# Nanobody mutations on a helical surface of an OmpH family protein

The surface this nanobody covers is built from helices, where leucines, alanines and phenylalanines lie among charged and polar side chains. It belongs to the target, an OmpH family outer membrane protein from Gammaproteobacteria.

Target sequence: MKTKIALFLGLLLTANVSFAELKIGFVNIPAVLEKAPQAEKAKKRLEQEFSPRDKQLVAQQKEIQSKEERMTRDGAVMGDAERSNLEKDILNKKRDAKRSQQEFSEDFNARRNEELGKLQRRIVEAIRAIAKDQHFDLLLTDGVIYASEQIDVTAQVQQKLLTMPE

Starting nanobody sequence: QVKLQQSGGGLVQPGGSLRLSCAASESIFFMDPMGWYRQAPGNQRELVATIGGGAIINYADSVKGRFTISRDNAKNTVYLQMNNLEPGDTAVYYCNLERDGLVTPGKTYWGQGTQVTVSS

The predicted pose of the binder on its target:
Amino acid sequence: MKTKIALFLGLLLTANVSFAELKIGFVNIPAVLEKAPQAEKAKKRLEQEFSPRDKQLVAQQKEIQSKEERMTRDGAVMGDAERSNLEKDILNKKRDAKRSQQEFSEDFNARRNEELGKLQRRIVEAIRAIAKDQHFDLLLTDGVIYASEQIDVTAQVQQKLLTMPE
Amino acid sequence: QVKLQQSGGGLVQPGGSLRLSCAASESIFFMDPMGWYRQAPGNQRELVATIGGGAIINYADSVKGRFTISRDNAKNTVYLQMNNLEPGDTAVYYCNLERDGLVTPGKTYWGQGTQVTVSS
Repeated sequence: MKTKIALFLGLLLTANVSFAELKIGFVNIPAVLEKAPQAEKAKKRLEQEFSPRDKQLVAQQKEIQSKEERMTRDGAVMGDAERSNLEKDILNKKRDAKRSQQEFSEDFNARRNEELGKLQRRIVEAIRAIAKDQHFDLLLTDGVIYASEQIDVTAQVQQKLLTMPE
Repeated sequence: QVKLQQSGGGLVQPGGSLRLSCAASESIFFMDPMGWYRQAPGNQRELVATIGGGAIINYADSVKGRFTISRDNAKNTVYLQMNNLEPGDTAVYYCNLERDGLVTPGKTYWGQGTQVTVSS
């Protein structure tokens, strides 16, 4: 009886209860975004797309400035009709330039937001791939005050983005 | 990581002119605003002029008509032409770049500062 009780207690002490451990990680999204090659490529696409319109707007402003300088230099010695025509031309060109600048800004912001959306989807895709490959149950990003280096997968997400389409 | 190297400045008499330059160490996207700020002793740093994409330029009221900002994208350089200088223009002038990170927040860069002194 005493030997059977000691053996039963020994079995209880050696019983392994397997608990599922949660694998929780951290991703610094601002750091991922800063180094993402897709972000640099998106910026270059926007540059190429908008550069011709930027140059056109620059040229419009230079033309207005040139006409204003002519008015300042020669306005007092111009005939009344010539001076009046130049004043009207300057006013009309300023109105046109302001409208063109507003349209440019709106179009750029729309395209920038579209490129940001594509970039965000790529980053989520990279994070999900890391989570599956390494069996993470949860990856946190916002509102994290402290994460140890052991659970910080930011560098791995950055590396994953290097292998992904632009 | 971007360095802004300023040049120009110095001592001039009232009514004189100076040209400030600020060269970036890297290529700068034309949509990223660049500008000039100034700080007189005992005062806060104040905006002087900015230039952004689409040739959108802003001036402080105190310098309108006297100062001209311009940008040379091929040289990654912004300029401030200062004409008809007054003693009140005496300050340290700082170049500024607001680099768009595409996602917020962007990064702000400052030049080292250059002294402009207007005295009789």

All structures and binding effects here are model predictions, and experiments might show something different. Residues are numbered sequentially along each chain, not by an antibody scheme. Each round mutates the binder's working design, the best version so far.

## Round 1: A55→L

Problem: Binder A55, in CDR2, packs against target V58 and Q61, and its backbone hydrogen-bonds to target Q101. How does leucine fare here?

Solution: The variant is predicted to bind far more weakly and is dropped. Leucine reaches target L57, but the backbone bond disappears, as does binder I56's contact with Q101. Losing hold of Q101 may matter more than the added bulk itself.

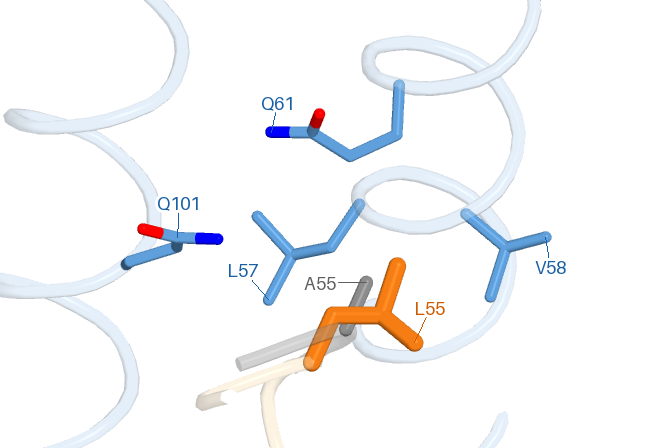
A55→L near target L57, V58, Q61 and Q101, with the old side chain gray, the new one orange and target residues blue. In every panel, a dashed line is a polar contact in that particular model; the description keeps to bonds found in a majority of the models.

## Round 2: G54→D, I56→P and V103→I

Problem: In CDR2, the backbone of binder G54 hydrogen-bonds to target D54 and Q101, and binder I56 rests on Q101. In CDR3, binder V103 touches target L33 and L116. What follows from changing all three?

Solution: The combination ranks far lower and is discarded. No reliable binding arrangement emerges, so blame cannot be assigned. Aspartate could repel target D54, and proline could distort CDR2.

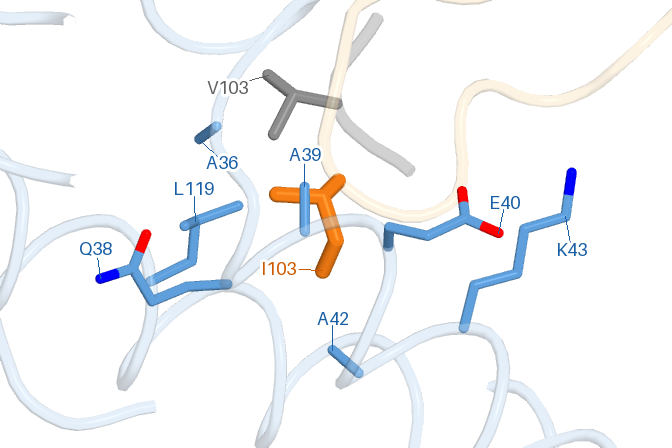
V103→I, with the variant overlaid on the earlier pose, near target A39, A42, K43 and L119.

## Round 3: G54→N

Problem: Can uncharged asparagine replace binder G54, whose backbone bonds to target D54 and Q101?

Solution: This mutation is predicted to weaken binding greatly, so glycine stays. The nanobody's placement is again uncertain. Since asparagine carries no charge, the loop may need glycine's small size or unusual backbone freedom.

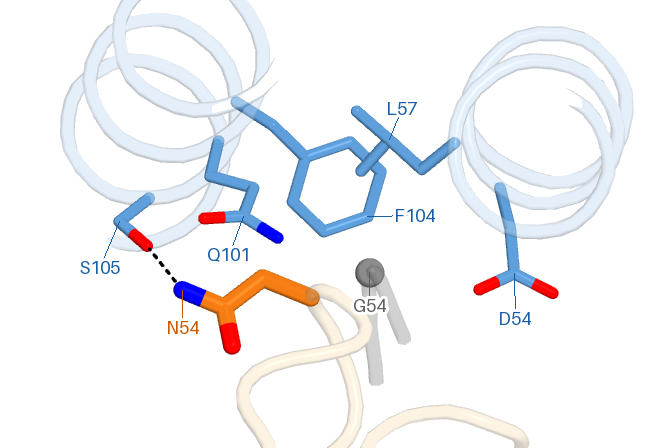
G54→N near target D54, Q101, F104 and S105.

## Round 4: I28→T, F30→I and P33→I

Problem: In CDR1, binder F30 lies against target E47, F50, S51 and D54, while binder I28 and P33 make no lasting contact. How do these three replacements compare?

Solution: The variant outperforms the start in silico and becomes the working design. Binder I30 retains all those contacts except S51 and adds a backbone hydrogen bond to E47. Binder T28 grazes E47, and I33 stays clear of the target. In CDR3, V103 gains target L119 and T104 gains target L33. The loops may sit better, but no single mutation can take the credit.

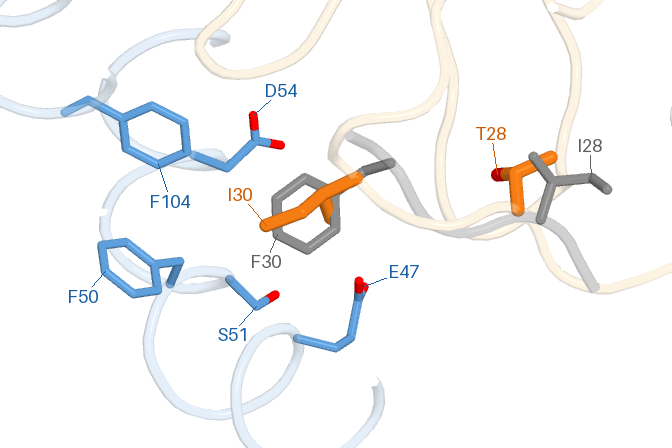
F30→I and I28→T near target E47, F50, S51 and D54.

## Round 5: G52→A

Problem: Binder G52, in CDR2, has no stable contact with the target. What does adding a methyl group do?

Solution: Alanine scores below glycine and is not kept. It makes no steady contact either, yet binder I56 loses target Q101, binder N73 loses a hydrogen bond to target D54, and binder R99 moves away from target K43. The methyl group may act indirectly, by reshaping CDR2.

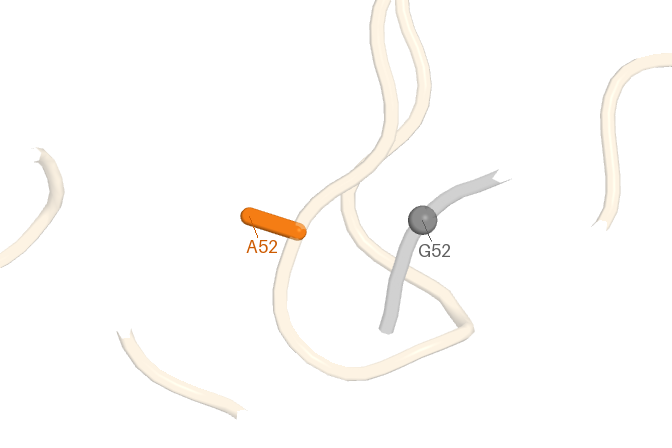
G52→A, with no target residue close enough to be drawn.

## Round 6: T28→Y, A55→Y and I57→H

Problem: Binder T28 skims target E47. Binder A55 now touches target L57, V58 and Q61 and bonds to Q101, while binder I57 leans on Q61. What do three aromatic side chains do?

Solution: Predicted binding is about the same, and the working design stands. Binder Y28 hydrogen-bonds to target E40 and packs against K44 and E47, but H57 only brushes Q61, and binder F29 loses its packing on target K43 and E47. Gains and losses may cancel. Binder Y55 preserves the Q101 bond, so a large residue can fit there, at least in this combination.

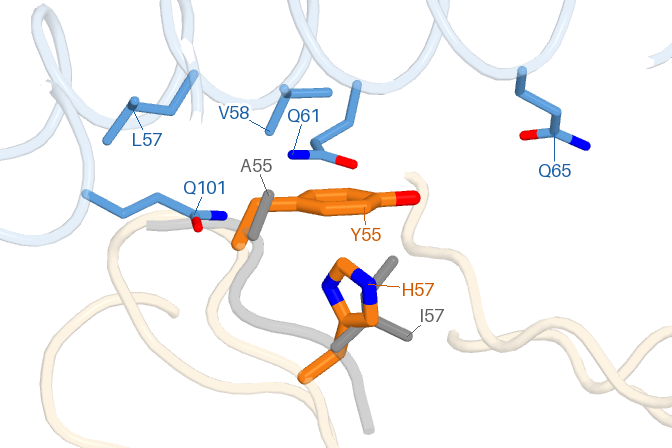
A55→Y and I57→H near target L57, V58, Q61 and Q101.

## Round 7: G54→N

Problem: With CDR1 altered since round 3, how does asparagine fare in place of binder G54, the backbone partner of target D54 and Q101?

Solution: It underperforms badly in silico and is set aside. Asparagine hydrogen-bonds to target S105, but both of glycine's backbone bonds are gone. One side-chain bond apparently cannot replace that close backbone fit.

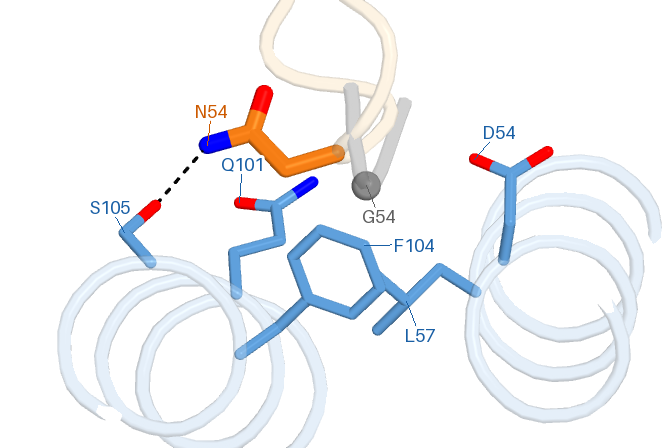
G54→N near target D54, L57, Q101 and S105.

## Round 8: T28→I

Problem: Binder T28 makes only glancing contact with target E47. What happens when the original isoleucine returns?

Solution: The two rank about equally, so threonine remains. Isoleucine finds no steady partner, and binder M31 loses target F104 without evident cost. Threonine alone therefore seems unlikely to explain round 4.

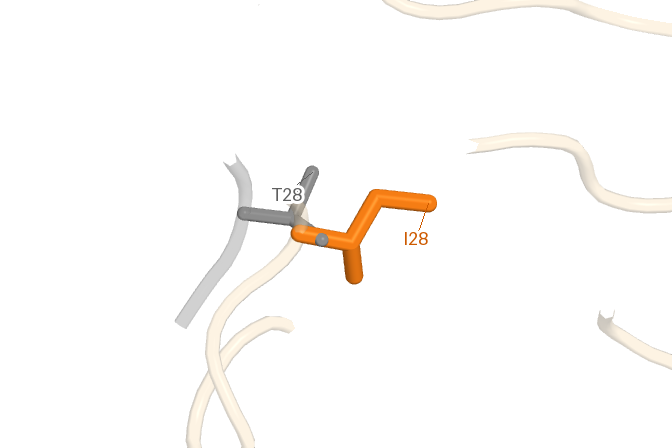
T28→I, with no target residue near enough to be shown.

## Round 9: F29→E

Problem: Binder F29, in CDR1, packs against target K43, E47 and F108. How does glutamate suit these neighbors?

Solution: Much weaker binding is predicted, and F29 is retained. Glutamate sits near the like-charged target E47, and the nanobody shifts. Binder I30 and G54 lose their backbone bonds to target E47 and Q101, respectively, although new packing appears at target L46 and F108. Repulsion and the loss of a ring that covers nonpolar surface probably both contribute.

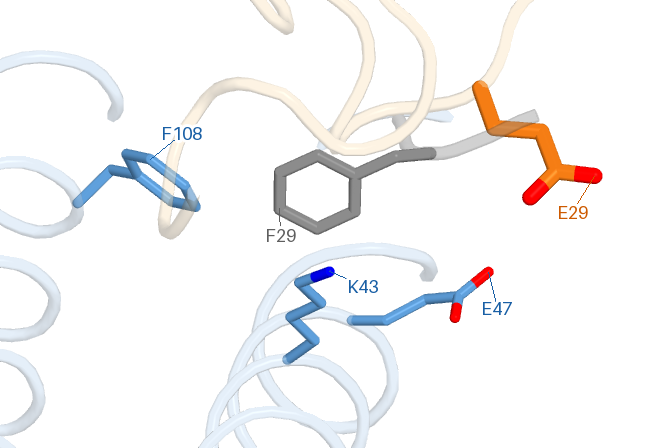
F29→E near target K43, E47 and F108.

## Round 10: I30→Y, I57→Y and T104→F

Problem: Binder I30 bonds to target E47 and packs on E47, F50 and D54. Binder I57 touches target Q61, and binder T104 touches target L33. How does a ring in each loop fare?

Solution: The trio scores far below the working design and is dropped. Binder Y30 keeps only target D54, Y57 just grazes target Q101, and binder F104 still meets target L33. CDR2 also loses contacts with target V58 and Q101. The new side chains may unseat the loops, though their separate effects are unknown.

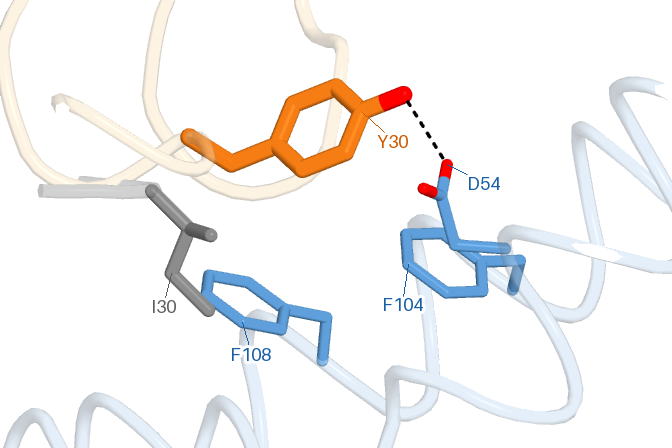
I30→Y, with the old binder overlaid on the new pose, near target D54, F104 and F108.

## Round 11: R99→Q

Problem: Binder R99, in CDR3, lies close to target K43. What does glutamine change?

Solution: The variant is predicted to bind more tightly and becomes the working design. Glutamine makes no lasting target contact, so the likely benefit is the removal of a positive charge from beside a positive lysine.

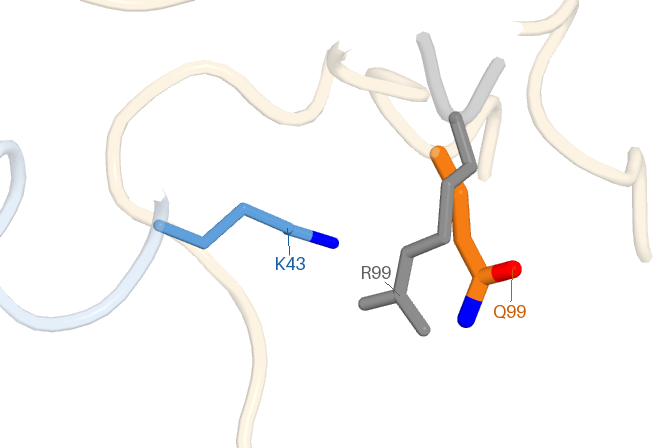
R99→Q near target K43.

## Round 12: M31→L, G101→W and V103→L

Problem: Binder M31, in CDR1, rests on target F104 and F108. In CDR3, binder G101 has no steady partner, and V103 touches target L33, L116 and L119. How do these hydrophobic replacements perform?

Solution: Together they rank lower, and none is carried forward. Binder L31 keeps both phenylalanines, W101 packs against target K43, R112 and L116, and binder K107 gains a salt bridge to target E34. However, L103 retains only L116, and binder I30 and R71 lose their bonds to target E47 and D54, respectively. Extra bulk in CDR3 may disturb more than it adds.

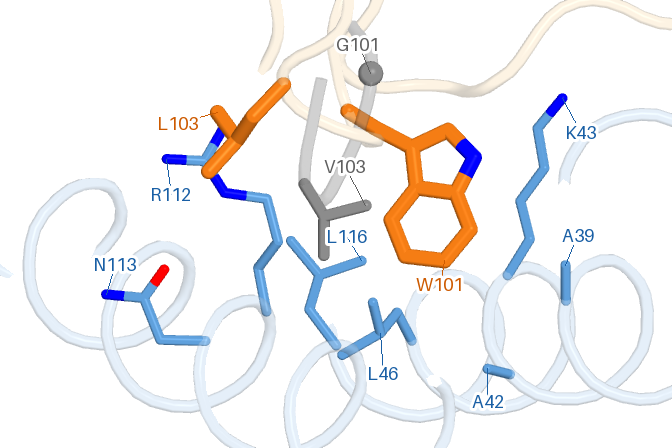
V103→L and G101→W, with the old binder overlaid on the new pose, near target K43, R112 and L116.

## Round 13: L102→G

Problem: Binder L102, in CDR3, now packs against target A42, K43, L46 and R112, with a backbone hydrogen bond to R112. What does removing its side chain do?

Solution: Glycine is predicted to strengthen binding and joins the working design. The R112 bond survives, and binder V103 gains target A39, A42 and E115 while releasing L33. Binder R71 loses its salt bridge to target D54. The added room or flexibility probably lets valine settle against the small alanines.

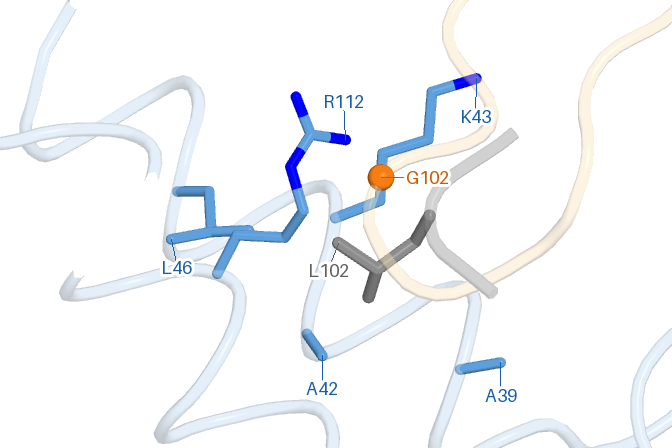
L102→G near target A42, K43, L46 and R112.

## Round 14: I30→F

Problem: Binder I30 sits against target E47, F50 and D54. How does the original phenylalanine compare now?

Solution: The ranking is essentially unchanged, and isoleucine stays. The ring keeps those contacts and adds target S51 and F104, with no clear predicted benefit. Either hydrophobic residue seems to serve, leaving the source of round 4's gain unresolved.

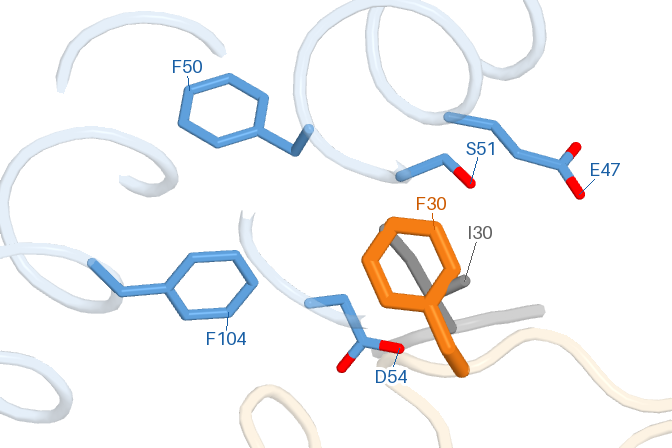
I30→F near target E47, F50, S51, D54 and F104.

## Round 15: T28→W, G53→Y and A55→N

Problem: Binder T28 lightly touches target E47, and binder G53 skims target D54 and F104. Binder A55 packs on target V58 and Q61 and bonds to Q101. What do larger residues do here?

Solution: The variant scores about level with the working design and is not adopted. Binder W28 still only grazes E47. Binder Y53 packs against target L57, Q101 and F104 and hydrogen-bonds to Q101's backbone. Meanwhile N55 keeps only V58, binder G54 loses its Q101 bond, and binder I57 loses Q61. Tyrosine's new hold on Q101 may offset these losses.

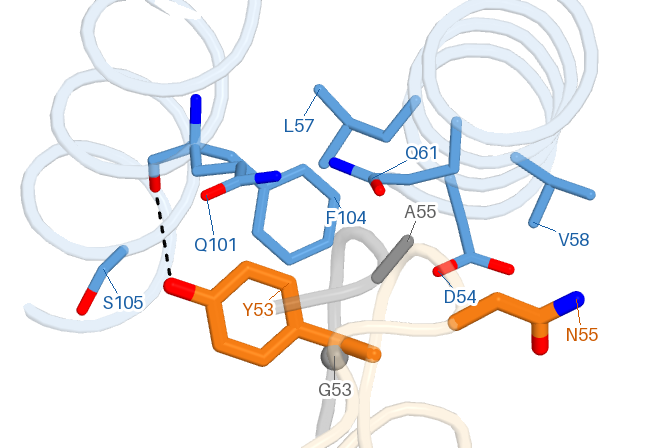
G53→Y and A55→N near target L57, V58, Q101 and F104.

## The resulting design

The best design overall comes from round 13 and carries I28→T, F30→I, P33→I, R99→Q and L102→G. It ranks far higher than the start, and its interface is predicted with confidence.

Final nanobody sequence: QVKLQQSGGGLVQPGGSLRLSCAASESTFIMDIMGWYRQAPGNQRELVATIGGGAIINYADSVKGRFTISRDNAKNTVYLQMNNLEPGDTAVYYCNLEQDGGVTPGKTYWGQGTQVTVSS

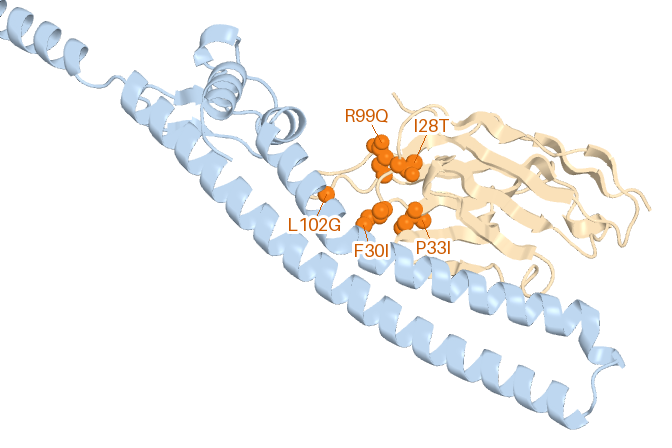
The whole final complex, with the target pale blue, the binder pale orange and side chains that differ from the start shown as orange spheres.

## What this target wants from a binder

In CDR1, the predictions favor hydrophobic side chains: F29 against target K43, E47 and F108, isoleucine or phenylalanine at binder position 30 against target F50, and M31 against target F104 and F108. Binder position 28 appears tolerant.

In CDR2, they favor glycines at binder positions 52 and 54 and a hold on target Q101, supplied here by the backbones of G54 and A55 and the side chain of I56.

In CDR3, they favor neutral glutamine at binder position 99 and glycine at 102. Binder D100 and G102 engage target R112, while V103 covers target A39, A42, E115 and L116.

The predictions argue against placing like charges beside target K43 or E47, adding a side chain at binder position 54, or adding bulk that gains contacts at the expense of backbone hydrogen bonds.